# Reading a minibinder's interface with a transglycosylase

The target is a transglycosylase from unclassified Caudoviricetes.

Target sequence: MDKMRLSCDVCHKGFVLADIKTEIMEDDITIEHGYLKCPHCGHVYTVYYADVEYRQNINRFTELQDELHKLKGVCKRKKYMTADDFKLAYNAESKAREIMDEQKRISSKNKMITAKYKERYEGEPVCQK

Starting binder: QEEEEEEDISAAEFREIMKEAFNILVSFLSSETGDGQVISLSYLVKALQKFFDESLAFVFKKRKNGGSSEKELLRRARIIIRRARR

Predicted complex (target, then binder):
Amino acid sequence: MDKMRLSCDVCHKGFVLADIKTEIMEDDITIEHGYLKCPHCGHVYTVYYADVEYRQNINRFTELQDELHKLKGVCKRKKYMTADDFKLAYNAESKAREIMDEQKRISSKNKMITAKYKERYEGEPVCQK
Amino acid sequence: QEEEEEEDISAAEFREIMKEAFNILVSFLSSETGDGQVISLSYLVKALQKFFDESLAFVFKKRKNGGSSEKELLRRARIIIRRARR
Repeated sequence: MDKMRLSCDVCHKGFVLADIKTEIMEDDITIEHGYLKCPHCGHVYTVYYADVEYRQNINRFTELQDELHKLKGVCKRKKYMTADDFKLAYNAESKAREIMDEQKRISSKNKMITAKYKERYEGEPVCQK
Repeated sequence: QEEEEEEDISAAEFREIMKEAFNILVSFLSSETGDGQVISLSYLVKALQKFFDESLAFVFKKRKNGGSSEKELLRRARIIIRRARR
């Protein structure tokens, strides 16, 4: 139960970690902002912005992870493998790659969702870096 | 015995899952760092983001199936934190 000790990257002062903070955005109640905040300088460190699509994407990722786990079991279990066993493992590996590619796309989409809301609410346009 | 209810993505339940994931990672980081060691907020945020991206599925399953997967979550947290340090 000991609290983690942190330092702020802006003001460099130390403090003890509180809980992650969440707020619902005033202009759109479907958007949730998860963040940490320095108690000394007030700098906000965004962890996520999530809307309905973001949450649905997490659920889809989770479903895909279950399917991936089942397929990896098929690939790894046999000590001696027949020709049919190799064919099954190859097919399972091919499907696993498709699933992982879809998971990458989902993860990228959620990163873009968070970036969109960071630009909207914090004024950090992606293209102005 | 099958709890194949509709997938529940309500905002309130999402917040609870995110808070649970946060607590798991913080607990792990606290156990991995020595007394008096200080971690930058930016590092914590990166670790949280990576943990959320890669391990929320396991937090979600833990809530459905009880606590039997907690050791798996801690093992995955260790891997993710090592990768986040790069």

All structures and binding outcomes here are computed predictions, and none has been measured.

## The first helix and the connecting loop

What happens on swapping the binder's alanine 11 to proline? The variant comes out level in the prediction with the parent, the best design so far, so the swap is dropped. Either residue only grazes target Glu32 and Arg55, leaving little contact to gain or lose.

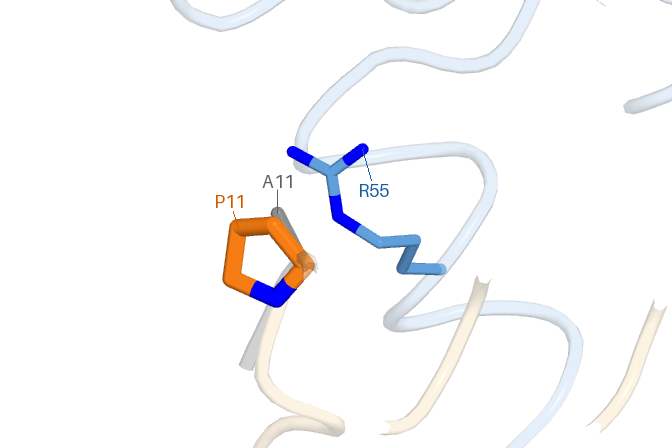
Alanine 11 to proline beside target Arg55, with the old side chain gray, the new one orange and the target blue. These views use one predicted model apiece and draw its polar contacts as dashes; only those that persist from model to model count as bonds in the text.

Does arginine 15 to alanine make a difference? The prediction hardly moves, and arginine stays. Alanine gives up a salt bridge to target Glu32 but hydrogen-bonds to it through the backbone and still touches target Thr22, suggesting that the bridge is dispensable.

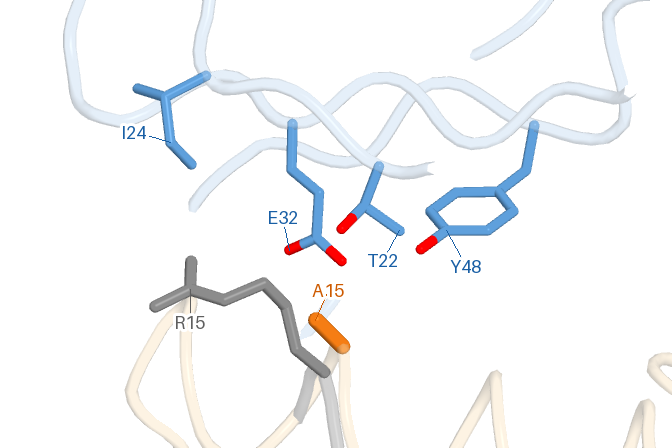
Arginine 15 to alanine, with target Thr22, Ile24, Glu32 and Tyr48.

How about valine 38 to glutamate with serine 42 to arginine? The pair ties with the parent and is set aside. Binder Glu38 forms a salt bridge with target Arg5, and binder Arg42 another with target Asp9. Their attraction may only repay the cost of drawing charges out of water.

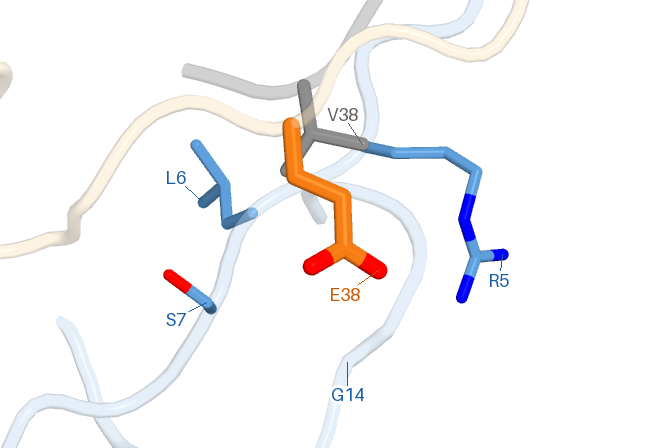
Valine 38 to glutamate, with target Arg5, Leu6, Ser7 and Gly14.

What does glutamine 37 to glutamate do? It leaves the prediction about where it was, and the parent stands. Both versions of this loop residue merely brush target Arg5, and the new charge makes no salt bridge.

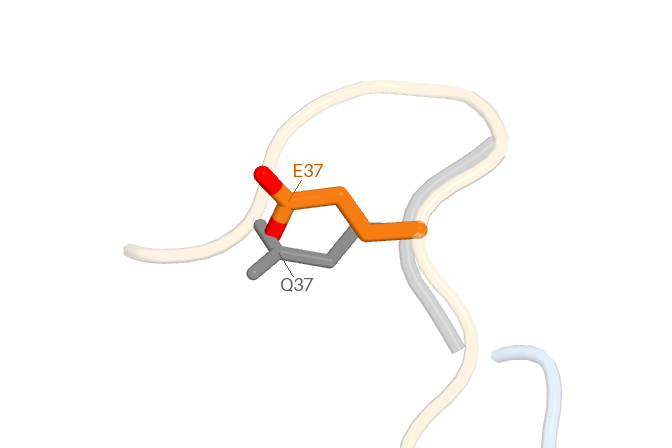
Glutamine 37 to glutamate, with no target residue near enough to draw.

What follows from combining phenylalanine 14 to glutamate, valine 38 to lysine and serine 42 to lysine? This variant comes out far behind in the prediction and is discarded. It cannot be placed reliably on the target, so its contacts are unknown. In the parent, binder Phe14 nestles against target Tyr48, Ala50, Tyr54 and Arg55, a largely nonpolar setting that probably suits a carboxylate poorly. Binder Lys38 might also repel target Arg5, and no single swap can be blamed.

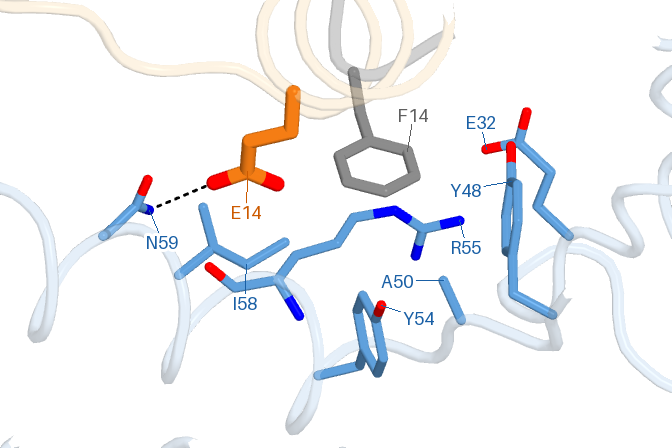
Phenylalanine 14 to glutamate, with target residues including Tyr48, Ala50, Tyr54 and Arg55.

## Along the second helix and its approach

How does lysine 61 to tyrosine fare alongside isoleucine 81 to valine? The variant comes out ahead in the prediction and becomes the parent. Binder position 61 trades a salt bridge with target Asp66 for a ring lying along the target helix at Thr62, Gln65 and Asp66. Position 81, in the binder's third helix, has no lasting target contact before or after, so the broader packing is the likelier cause, though it is not tested alone.

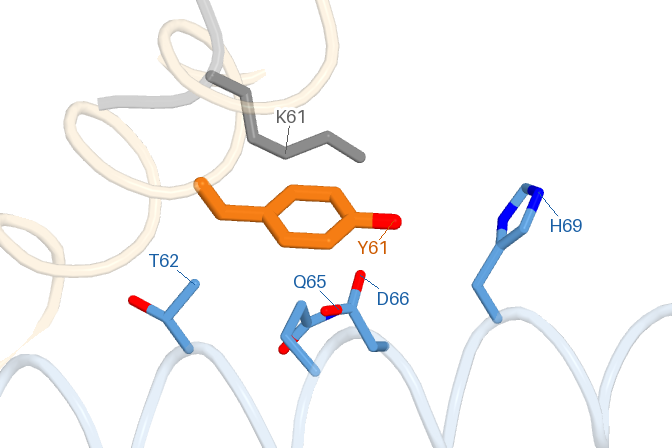
Lysine 61 to tyrosine, with target Thr62, Gln65, Asp66 and His69.

And leucine 41 to phenylalanine with leucine 56 to serine? Together they fall behind in the prediction, so both leucines stay. Binder Phe41 still meets target Phe15, Leu36 and Tyr45 but loses a backbone hydrogen bond to target Asp9. Small, polar Ser56 scarcely reaches target Ile58, against which leucine rests. Either loss could matter.

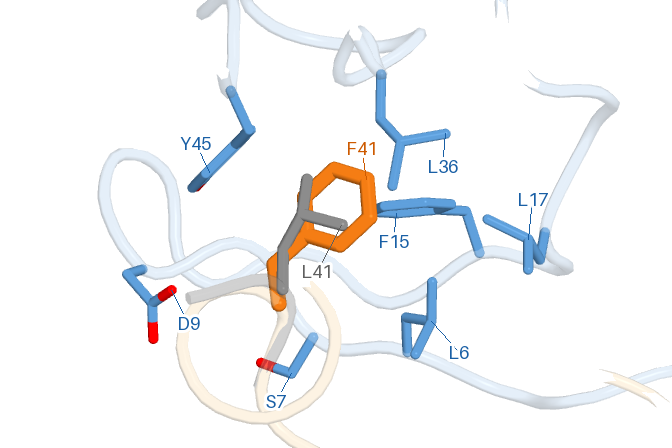
Leucine 41 to phenylalanine, with target residues including Asp9, Phe15, Leu36 and Tyr45.

What does valine 38 to glutamate do by itself? The predicted result is a draw, and valine remains. Glutamate gains the salt bridge with target Arg5 but gives up packing against target Leu6 and Ser7, plausibly an even trade.

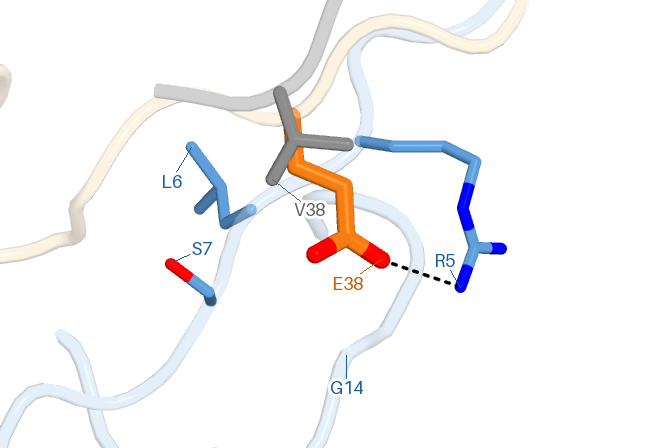
Valine 38 to glutamate beside target Arg5, Leu6, Ser7 and Gly14.

Does serine 42 to histidine shift the prediction? Not appreciably, so the parent is unchanged. Histidine leans on target Asp9 in place of serine's side-chain hydrogen bond, while the backbone bond to that aspartate persists.

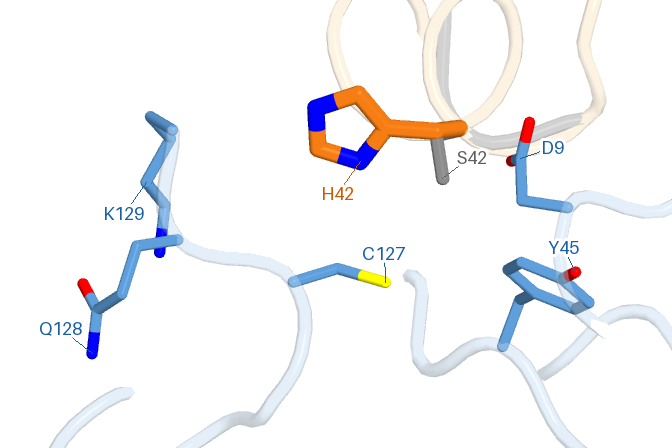
Serine 42 to histidine, with target residues including Asp9 and Tyr45.

Where does phenylalanine 60 to arginine land? It lands ahead in the prediction and is carried forward. Phenylalanine rests on target Ile58, whereas arginine hydrogen-bonds to target Asn59 and lies against target Thr62. A long side chain with a polar end seems to suit these polar neighbours, although new contacts elsewhere, such as binder Met18 with target Ile20, may contribute.

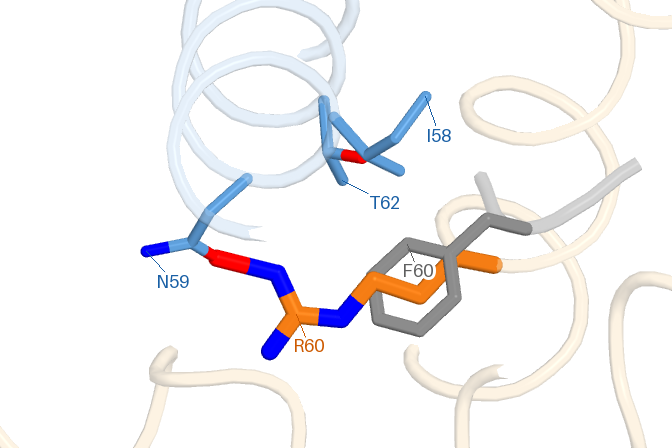
Phenylalanine 60 to arginine, with target Ile58, Asn59 and Thr62.

What about serine 42 to arginine on this parent? The two designs finish about even, and serine is retained. Arginine touches target Asp9 without a salt bridge this time. The backbone hydrogen bond again survives, which may explain this position's tolerance.

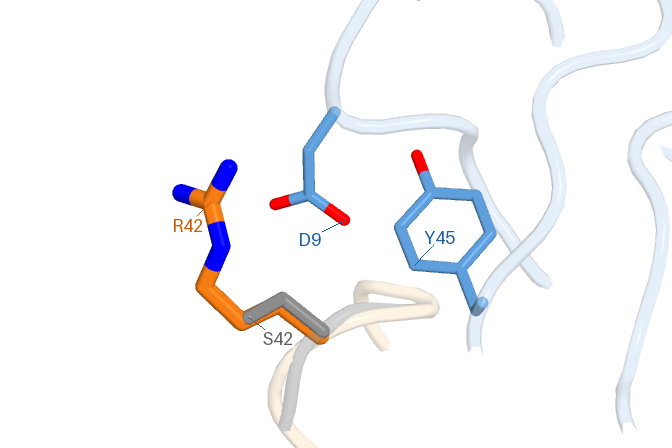
Serine 42 to arginine, with target Asp9 and Tyr45.

How do valine 45 to threonine, aspartate 53 to asparagine and alanine 57 to glycine work together? The prediction puts this variant ahead, and all three swaps enter the parent. Binder Asn53 keeps aspartate's backbone hydrogen bond to target Ser107, and now also packs against target Ser107 and Lys111 and bonds to their backbone. An amide can donate hydrogen bonds, as a carboxylate cannot. Meanwhile, binder position 45 loses touch with target Val47, and position 57 with target Phe61. Asparagine offers a plausible explanation, but the credit belongs to the set.

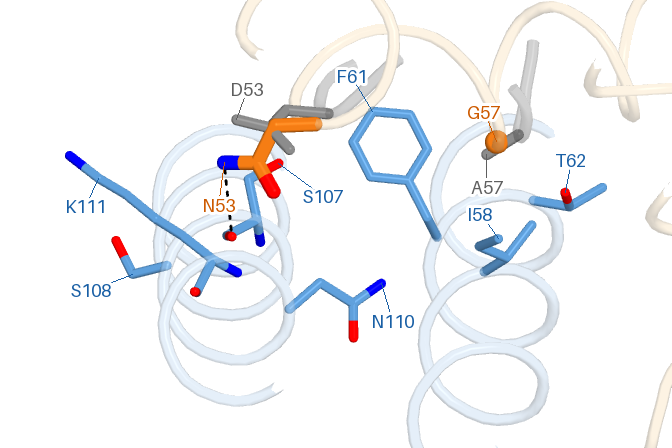
Aspartate 53 to asparagine and alanine 57 to glycine, with target residues including Phe61, Thr62, Ser107 and Lys111.

## Across both helices and the target's strand edge

What comes of glutamate 7 to leucine with phenylalanine 22 to leucine? The variant comes out behind in the prediction, and neither swap is kept. Binder position 7 has little contact to lose. Binder Phe22, however, spans target Leu17, Asp19 and Ile20, of which leucine reaches only Ile20, and the salt bridge from binder Lys19 to target Asp19 also disappears. Losing the ring is the more probable cause.

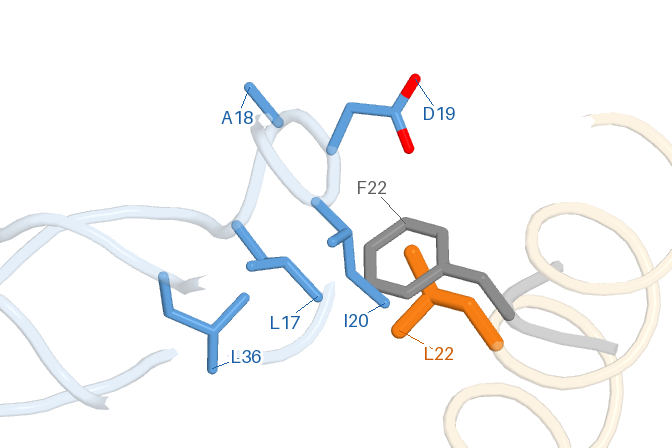
Phenylalanine 22 to leucine, with target Leu17, Ala18, Asp19, Ile20 and Leu36.

How does glutamate 2 to aspartate with arginine 60 to tyrosine compare? It roughly matches the parent, which stays. Binder position 2 makes no stable contact either way. Binder Tyr60 lies against target Asn59 and Thr62 without arginine's hydrogen bond, so covering both residues may matter more than that bond.

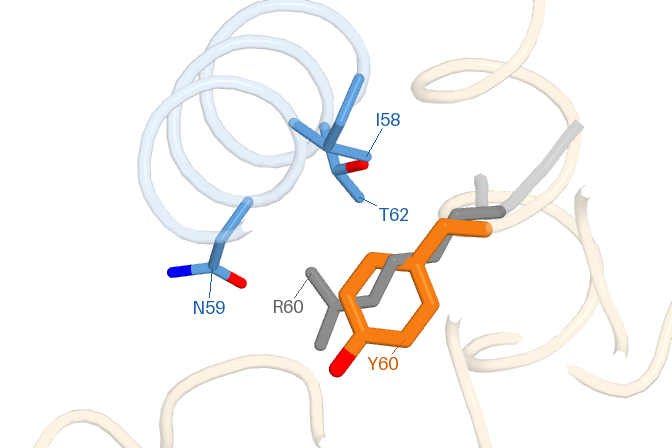
Arginine 60 to tyrosine, with target Ile58, Asn59 and Thr62.

What if serine 30 to leucine, valine 38 to glutamate and leucine 41 to alanine arrive together? The prediction is essentially unchanged, and none is adopted. Binder Ala41 loses contact with target Phe15, Leu36 and Cys38 but keeps its backbone bonds to target Ser7 and Asp9. Binder Leu30 reaches target Met4, and binder Glu38 pairs with target Arg5. These gains may offset the loss, or the backbone may be what counts at position 41.

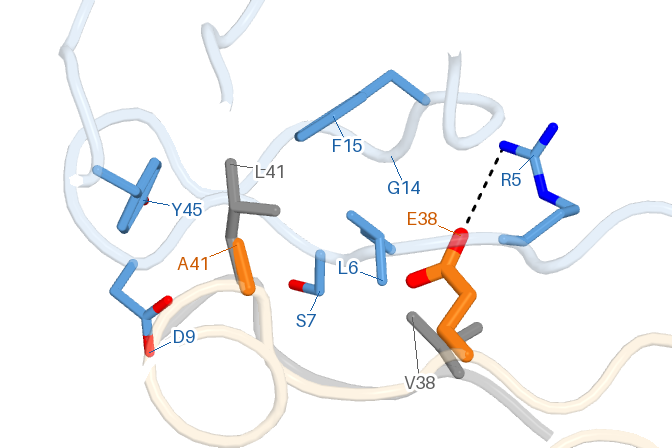
Leucine 41 to alanine and valine 38 to glutamate, with target residues including Arg5, Ser7, Asp9 and Phe15.

How does valine 38 to glutamate alone fare on this parent? It comes out level in the prediction and is left out. Glutamate touches only target Arg5, without a salt bridge, where valine also touches target Leu6 and Ser7. The contacts do not clearly explain why this costs so little.

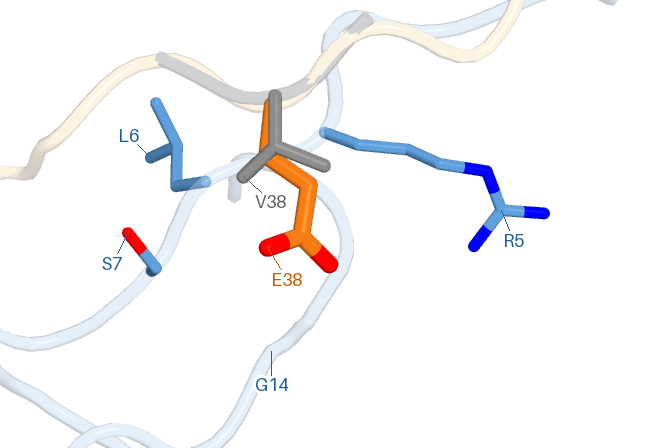
Valine 38 to glutamate near target Arg5, Leu6, Ser7 and Gly14.

## The interface as a whole

The best design carries Thr45, Asn53, Gly57, Arg60, Tyr61 and Val81. It comes out far ahead of the starting binder in the prediction, with a confidently modelled interface.

Final binder: QEEEEEEDISAAEFREIMKEAFNILVSFLSSETGDGQVISLSYLTKALQKFFNESLGFVRYKRKNGGSSEKELLRRARIIVRRARR

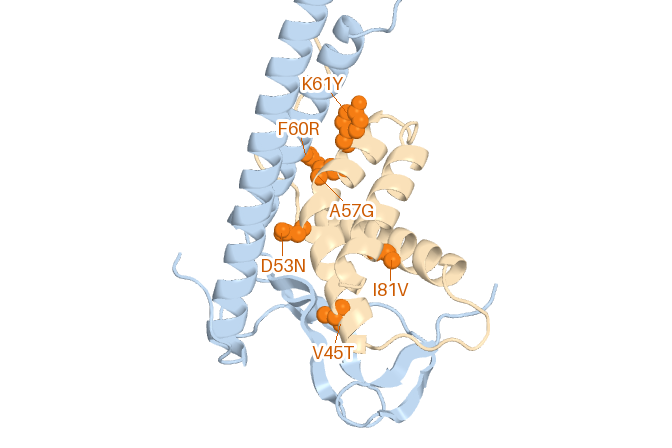
The final complex, with the target pale blue, the binder pale orange and side chains that differ from the start as orange spheres.

The predictions favor keeping aromatic rings on the binder's first helix: Phe14 against target Tyr48 and Tyr54, and Phe22 across target Leu17 and Ile20. The favored designs also keep backbone bonds from binder positions 39, 41 and 42 to target Arg5, Ser7 and Asp9, with binder Leu44, Leu48 and Phe52 covering nearby hydrophobic surface.

Further along the second helix, they favor a large, polar-tipped side chain at binder position 60, either arginine or tyrosine. Tyrosine at 61 and asparagine at 53 also look useful, though each is supported only in combination with other swaps.

Changes to avoid, again judged from combined swaps, are a charge at binder position 14, a smaller side chain at 22, and a bulkier 41 paired with a small, polar 56. Extra salt bridges from binder positions 38 and 42 bring no predicted gain in binding.